Reshaping a minibinder for an ArsR family regulator

The starting design is a 94-residue minibinder that lays a beta sheet against an ArsR family transcriptional regulator from an unclassified Boseongicola. All structures and outcomes here are computed rather than measured, with each change in binding reflecting how a model rates that variant's predicted interface.

Target sequence: MSSIKQLQRADARLVILRVLSQDRGYSANHRILRISIDQLAAITLNDDQVKEHLSWLEDRGAVTTDSVPPFTLAKLTDYGLSLAEGHATLDGVSRPRPDQL

Starting binder: MNERLIEIGKRILEVYGKEIYVEDDDDYLVVNVFIEVDGEDIVIHLAYDKKRDKPMAFVQGYALHPINLSEDEVKLGEKNAEEFVKMLIKKAMQ

The two are predicted to dock like this:
């Protein structure tokens, strides 16, 4: 995978965590996350690619997911919140800039 | 049902502004309406399960489960977008 693709994946994952952290229920469906990644990071993903990022984050304890058709819902964990706030780091997730906090 | 939910979404947009975005496939219609209510950004999803003939709504961040829509509630959305949105938010907070 190219370094540009690695950065895009890491940026997309940070957007996911940031959007979840700013939601009043610490949750969002995958279609909102897809739109957010495009709008905030200029990265265009399809639904399967967003769900792959959610699975990657879930495997590492940063989110949990649930199926509520037509959506996959993601919910932020305490660890995921620490990543979104920049209090923890995870290889494969970009670090937030100070102005994103 | 598709046209009805799309029209409701457009009426919500006219009252509250911002953006509407429609996704339509063989199984589901989803009308995504990005609005502002009392200084809060809210996303309402009006969804239709085509195989089950089941209209529903989601209010992003409030309810993790769908709000099933009765025919009377769909009719409310068709005639009074503001009351429909208030009803949805109230249900999502319960």
């Amino acid at each position: 995978m190219s370094s540009i693709k690695q950065l895009q994946r890491a940026d997309a994952r940070l957007v996911i965590l940031r959007v979840l952290s700013q939601d009043r229920g610490y949750s969002a469906n995958h279609r909102i996350l897809r739109i957010s990644i495009d709008q905030l990071a200029a990265i265009t993903l399809n639904d399967d690619q967003v769900k792959e990022h959610l699975s990657w984050l879930e495997d590492r304890g940063a989110v949990t997911t649930d199926s509520v058709p037509p959506f996959t819902l993601a919910k932020l964990t305490d660890y995921g919140l620490s990543l979104a706030e920049g209090h923890a780091t995870l290889d494969g997730v970009s670090r937030p800039r100070p102005d994103q906090l | 049902m598709n046209e009805r939910l799309i029209e409701i979404g457009k009426r919500i947009l006219e009252v509250y502004g911002k953006e509407i975005y429609v996704e339509d496939d063989d199984d589901y219609l989803v009308v995504n309406v990005f609005i502002e209510v009392d200084g809060e950004d809210i996303v309402i999803h009006l969804a239709y399960d085509k195989k089950r003939d089941k209209p529903m709504a989601f209010v992003q961040g409030y309810a993790l489960h769908p709000i099933n829509l009765s025919e009377d509630e769909v009719k409310l959305g068709e005639k009074n977008a503001e009351e429909f949105v208030k009803m949805l938010i109230k249900k999502a907070m319960q």

The binder's central strands cover the target's Ile32 and a hydrophobic patch formed by Val68, Pro70, Phe71 and Leu73. Around these, the binder makes hydrogen bonds to the target's Asp23, Ser27 and Asn29, and salt bridges to its Arg24, Arg31 and Arg34. Each step mutates the running best, initially this design, and is compared with it.

Q: The binder's Gln60, on strand 4, hydrogen-bonds to the target's Asp23 and Ser27 backbone and rests against Ala28. What does Gln60Gly do?

A: It is expected to hurt, and the model cannot place the binder with confidence. Glycine has no side chain to make those bonds, and it may also loosen the strand.

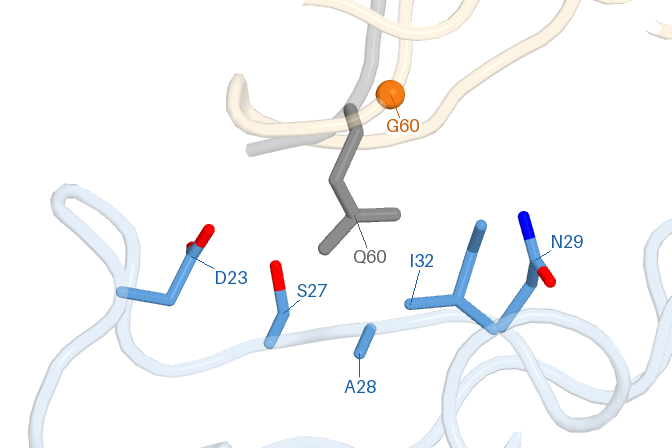
Gln60Gly near the target's Asp23, Ser27 and Ala28, with the old side chain gray, the new one orange and target residues blue. In every panel, a dashed line is a polar contact in that particular model; the text counts only contacts that most of the models share.

Q: How about Gln60Pro, replacing the same link to the target's Asp23 and Ser27?

A: The predicted effect is strongly negative, again with no reliable pose. Proline lacks the side-chain amide and also the backbone NH that strands use to pair. Gln60 stays.

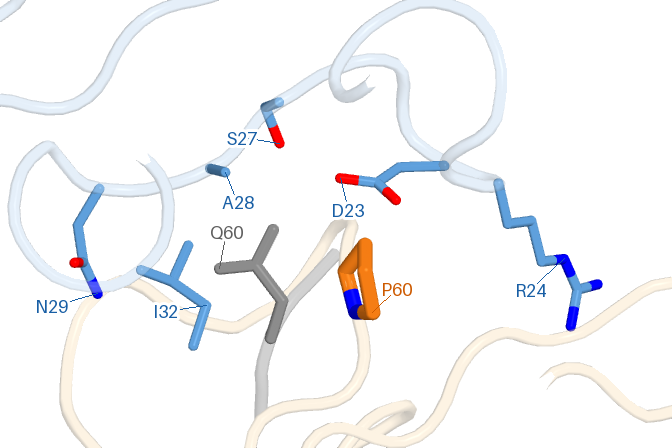
Gln60Pro beside the target's Asp23, Ser27 and Ala28.

Q: On strand 3, the binder's His45 hydrogen-bonds to the target's Asn29 and lies against Ile32 and Phe71. What happens with His45Gln?

A: This ranks better and becomes the running best. Glutamine keeps the same partners, while the binder's Asn32 and Phe34 now reach the target's Ile35, and its Tyr62 loses a hydrogen bond to the target's Arg24. A slim, flexible amide may let the sheet settle more comfortably than a ring does.

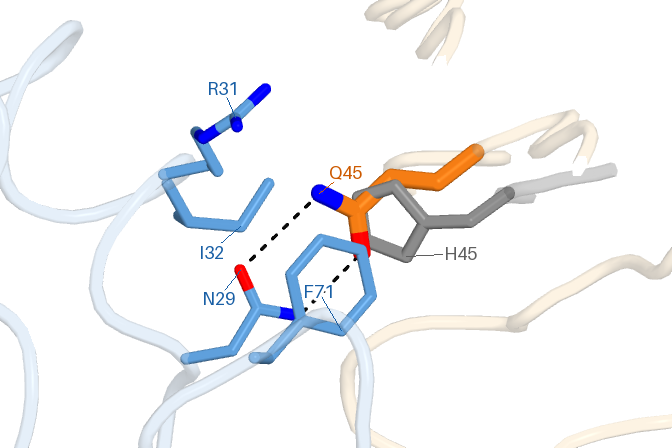
His45Gln among the target's Asn29, Ile32 and Phe71.

Q: The binder's Leu64, on strand 5, sits against the target's Leu73. How does Leu64Gln fare?

A: The mutation is expected to help and is carried forward. Gln64 only grazes the target's Ser27, Val68, Leu73 and Lys75, while the binder's Val30 gains contact with the target's Arg31 and Pro70. A polar residue may suit this partly polar rim, though its own contacts hardly explain the gain.

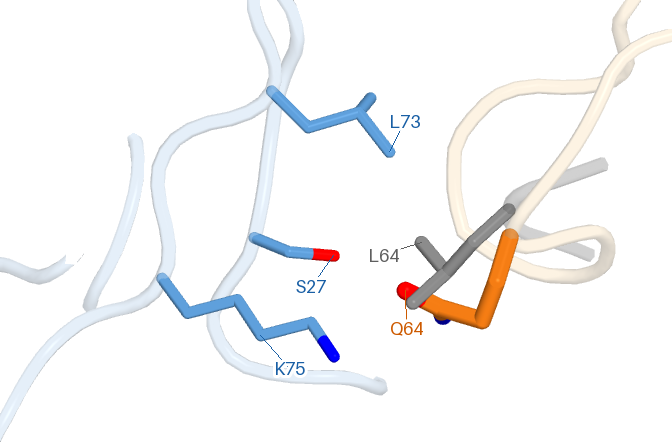
Leu64Gln near the target's Ser27, Leu73 and Lys75.

Q: The binder's Val30, on strand 2, touches the target's Arg31, Pro70 and Phe71. What is the effect of Val30Glu?

A: The variant is far less likely to bind, by the model. Glu30 forms a salt bridge with the target's Arg31 but loses Pro70, and the binder's Glu23 stops packing against that arginine. The bridge probably cannot repay the cost of placing a charge beside a hydrophobic patch.

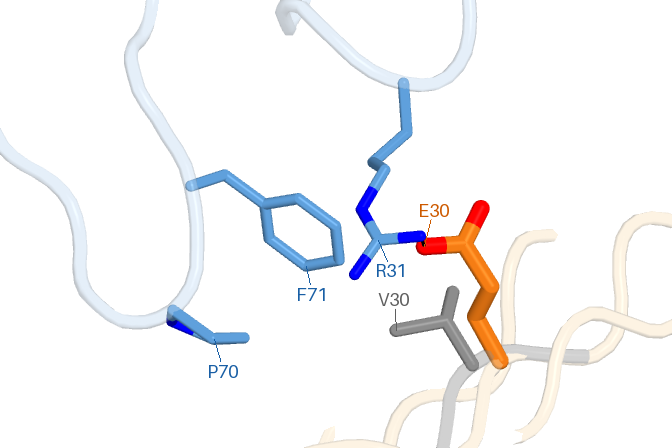
Val30Glu with the target's Arg31, Pro70 and Phe71.

Q: The binder's Glu19 brushes the target's Gln39, its Val30 meets the target's Arg31, Pro70 and Phe71, and its Tyr62 leans on the target's Arg24. What about Glu19Phe, Val30Ala and Tyr62Leu together?

A: The set is predicted to be very damaging and yields no trustworthy pose. Lost packing at binder positions 30 and 62 is a plausible cause, but the mutations cannot be judged separately.

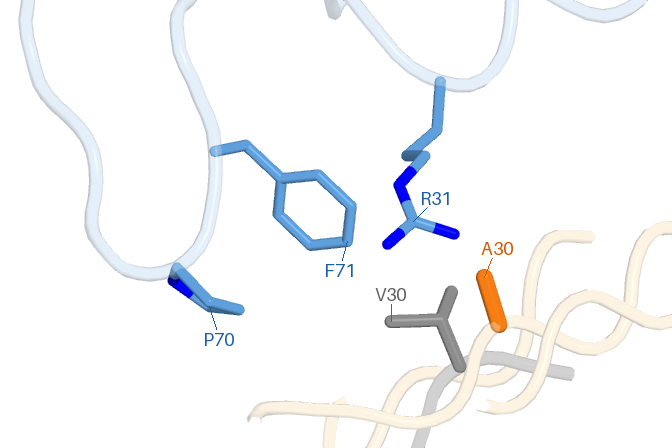
Val30Ala beside the target's Arg31, Pro70 and Phe71.

Q: The binder's Asn32 contacts the target's Ile35, and its Pro66 contacts the target's Val68 and Phe71. What comes of Asn32Ser with Pro66Ile?

A: The predicted effect is positive, so both join the running best. Ser32 barely reaches Ile35, Ile66 keeps the proline's partners, and the binder's Phe58 picks up the target's Leu73. Isoleucine suits both a strand and a greasy surface, although either mutation could be responsible.

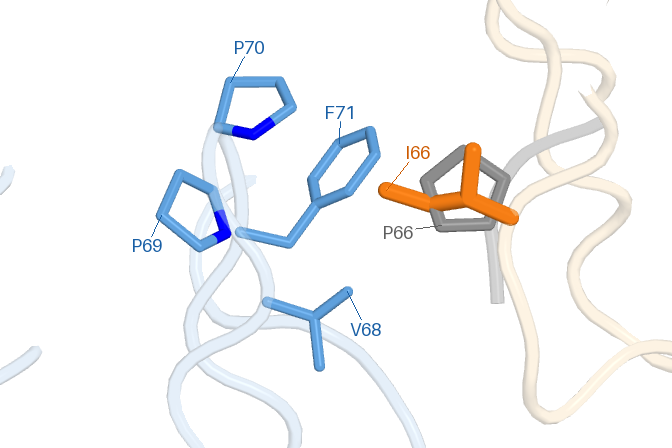
Pro66Ile against the target's Val68, Pro70 and Phe71.

Q: The binder's Gln45 bonds to the target's Asn29 and packs against Ile32 and Phe71. What does Gln45Trp do?

A: It ranks far worse. Tryptophan touches those residues and the target's Arg31, but the hydrogen bond is gone. The binder's first strand also loses contacts with the target's Arg31, Ile35 and Gln39, suggesting that the bulky ring shifts the sheet.

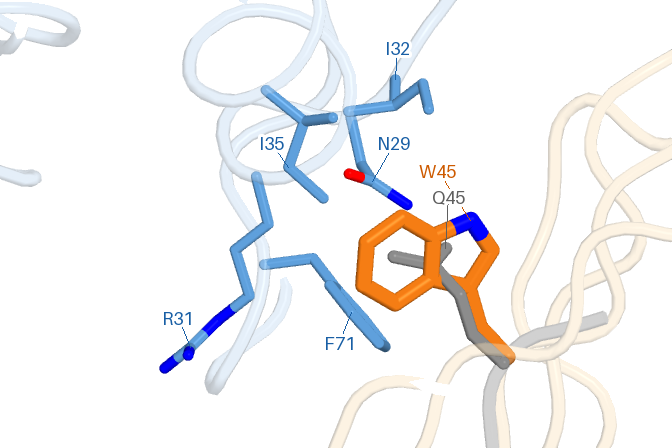
Gln45Trp among the target's Asn29, Arg31, Ile32 and Phe71.

Q: The binder's Phe58 lies on the target's Phe71 and Leu73, while its helical Val15 and loop residue Ala63 make no lasting contact. How do Val15Ile, Phe58Ala and Ala63Gly fare?

A: The combination is predicted to be advantageous and is kept. Ala58 still touches the target's Phe71, now joined by the binder's Ala47, while Ile15 stays out of the interface. The backbone of Gly63 bonds to the target's Asp23, and the binder's Gln64 engages the target's Ser27 and Asn29. Smaller residues may allow a closer approach, but no single mutation can take the credit.

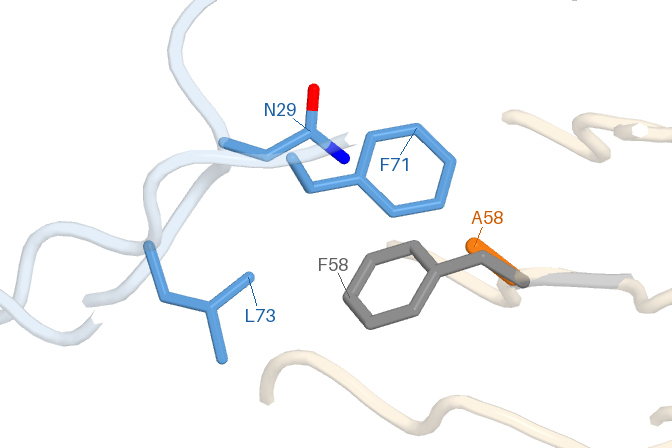
Phe58Ala near the target's Asn29, Phe71 and Leu73.

Q: The binder's Ser32 only skims the target's Ile35. What happens with Ser32Trp?

A: This is expected to hurt badly, and no dependable pose emerges. There is probably too little room for so large a ring.

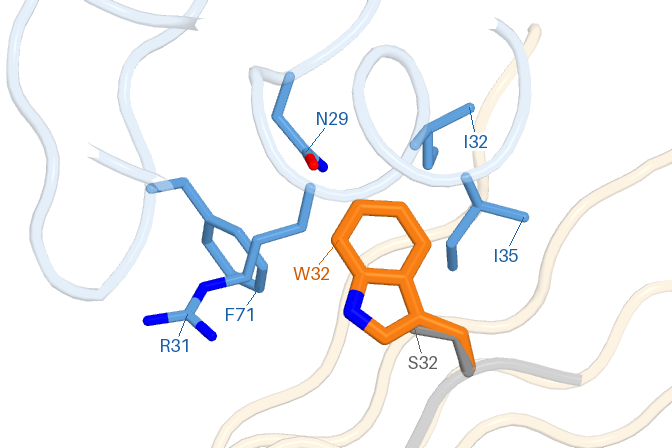
Ser32Trp laid onto the earlier design's pose, near the target's Arg31, Ile32 and Ile35.

Q: The binder's Gln45 bonds to the target's Asn29, and its Gln60 to the target's Asp23 and Ser27. What about Gln45Trp with Gln60Lys?

A: The pair ranks far worse, leaving the binder's placement uncertain. Both amides are gone, but Gln45Trp already fares poorly alone, so this says little about lysine.

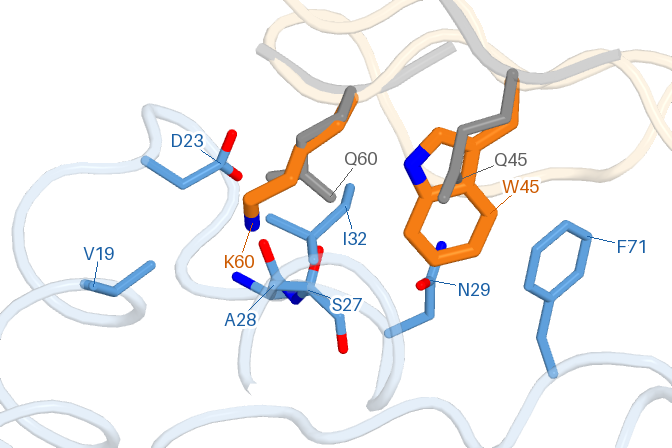
Gln60Lys and Gln45Trp laid onto the earlier design's pose, near the target's Asp23, Ser27, Asn29 and Phe71.

Q: The binder's Glu23, on strand 1, forms salt bridges with the target's Arg31 and Arg34 and sits near its like-charged Asp47. What does Glu23Lys do?

A: The predicted effect is sharply negative. Lysine pairs with Asp47 but now faces the positive arginines, whose repulsion apparently outweighs the new bridge.

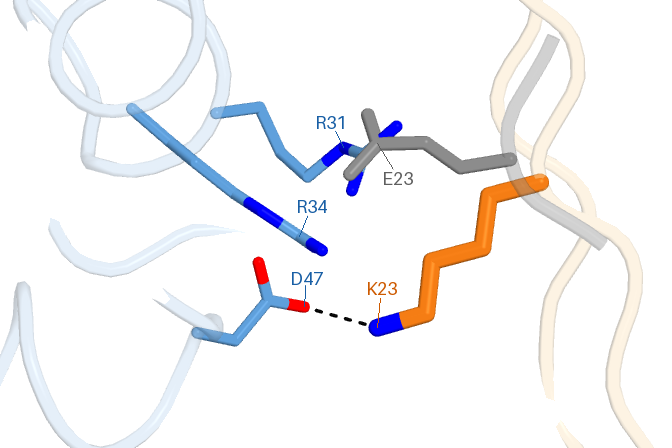
Glu23Lys among the target's Arg31, Arg34 and Asp47.

Q: The binder's Tyr21 meets the target's Ile35 and Gln39, its Glu23 pairs with the target's Arg31 and Arg34, and its Tyr28 covers the target's Pro69 and Pro70. How do Tyr21Arg, Glu23Asp and Tyr28Ile fare?

A: This variant is less likely to bind, by the model. Arg21 trades the Gln39 hydrogen bond for a salt bridge with the target's Asp38, Asp23 loses the arginine bridges, and Ile28 misses Pro69. The binder's Val30 and Gln45 also slip off the target's Phe71, so poorer packing may contribute.

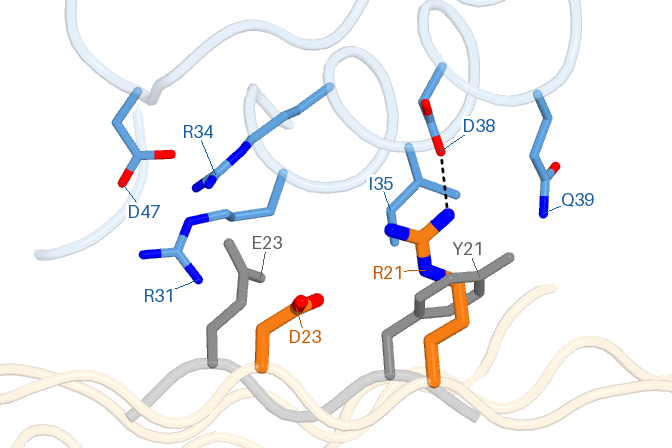
Tyr21Arg and Glu23Asp near the target's Arg31, Arg34, Ile35, Asp38 and Gln39.

Q: What does Glu23Asp do alone, at the binder's link to the target's Arg31 and Arg34?

A: It is predicted to be tolerated, ranking about level, and the running best keeps glutamate. Aspartate retains the salt bridges, so charge seems to matter more than length. The previous step's loss therefore probably involves the tyrosine replacements.

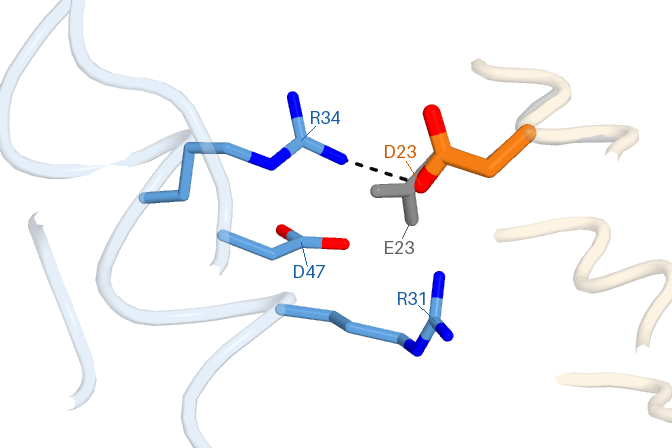
Glu23Asp with the target's Arg31, Arg34 and Asp47.

Q: The binder's Gln64 hydrogen-bonds to the target's Ser27 and Asn29 and touches Leu73. What about Gln64Asn?

A: The predicted effect is roughly neutral, and Gln64 stays. The shorter amide gives up Asn29 and Leu73 but bonds to Ser27 and rests on the target's Ala28, apparently an even trade.

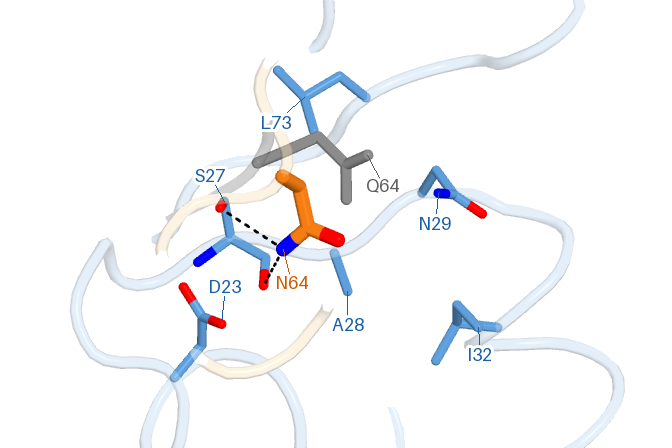
Gln64Asn near the target's Ser27, Ala28, Asn29 and Leu73.

Q: The binder's Glu40 forms a salt bridge with the target's Arg24, its Tyr62 packs on that arginine, and its Gln45 meets the target's Asn29, Ile32 and Phe71. What comes of Glu40Gln, Gln45His and Tyr62Asp?

A: Together they are expected to hurt considerably. Gln40 loses hold of Arg24, and Asp62 touches it without forming a salt bridge. His45 keeps the same partners but reverses an earlier gain. Each could contribute.

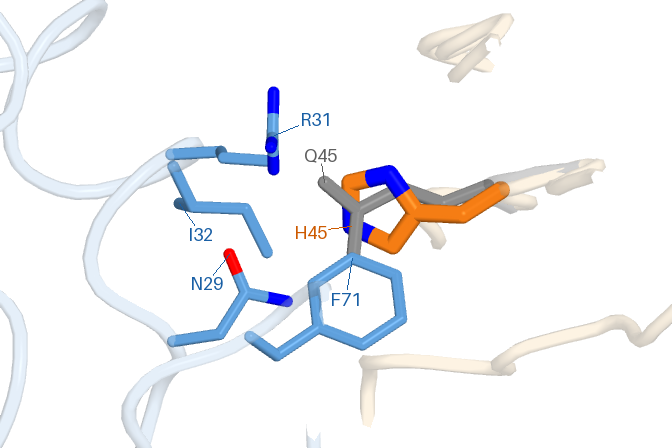
Gln45His beside the target's Asn29, Ile32 and Phe71.

The best design overall carries Val15Ile, Asn32Ser, His45Gln, Phe58Ala, Ala63Gly, Leu64Gln and Pro66Ile. It ranks far better than the start, and its predicted interface is confident.

Final binder: MNERLIEIGKRILEIYGKEIYVEDDDDYLVVSVFIEVDGEDIVIQLAYDKKRDKPMAAVQGYGQHIINLSEDEVKLGEKNAEEFVKMLIKKAMQ

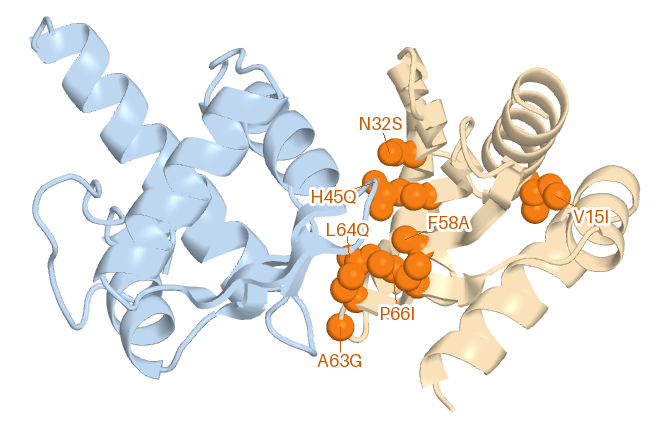
The final complex, with the target pale blue, the binder pale orange and side chains that differ from the start as orange spheres.

For this target, the predictions favor a close-fitting sheet with well-placed amides: binder Gln45 facing the target's Asn29, Gln60 facing its Asp23 and Ser27, and glutamine or asparagine at binder position 64. They favor an acid at binder position 23, opposite the target's Arg31 and Arg34. The target's Pro70 and Phe71 patch suits modest hydrophobic side chains such as the binder's Val30, Ala47, Ala58 and Ile66. The binder's Tyr21, Tyr28, Glu40 and Tyr62 look worth keeping, though they are only tested in combinations. In the binder, the predictions argue against tryptophan at 32 or 45, glycine or proline at 60, lysine at 23, and glutamate at 30, even when a new salt bridge is on offer.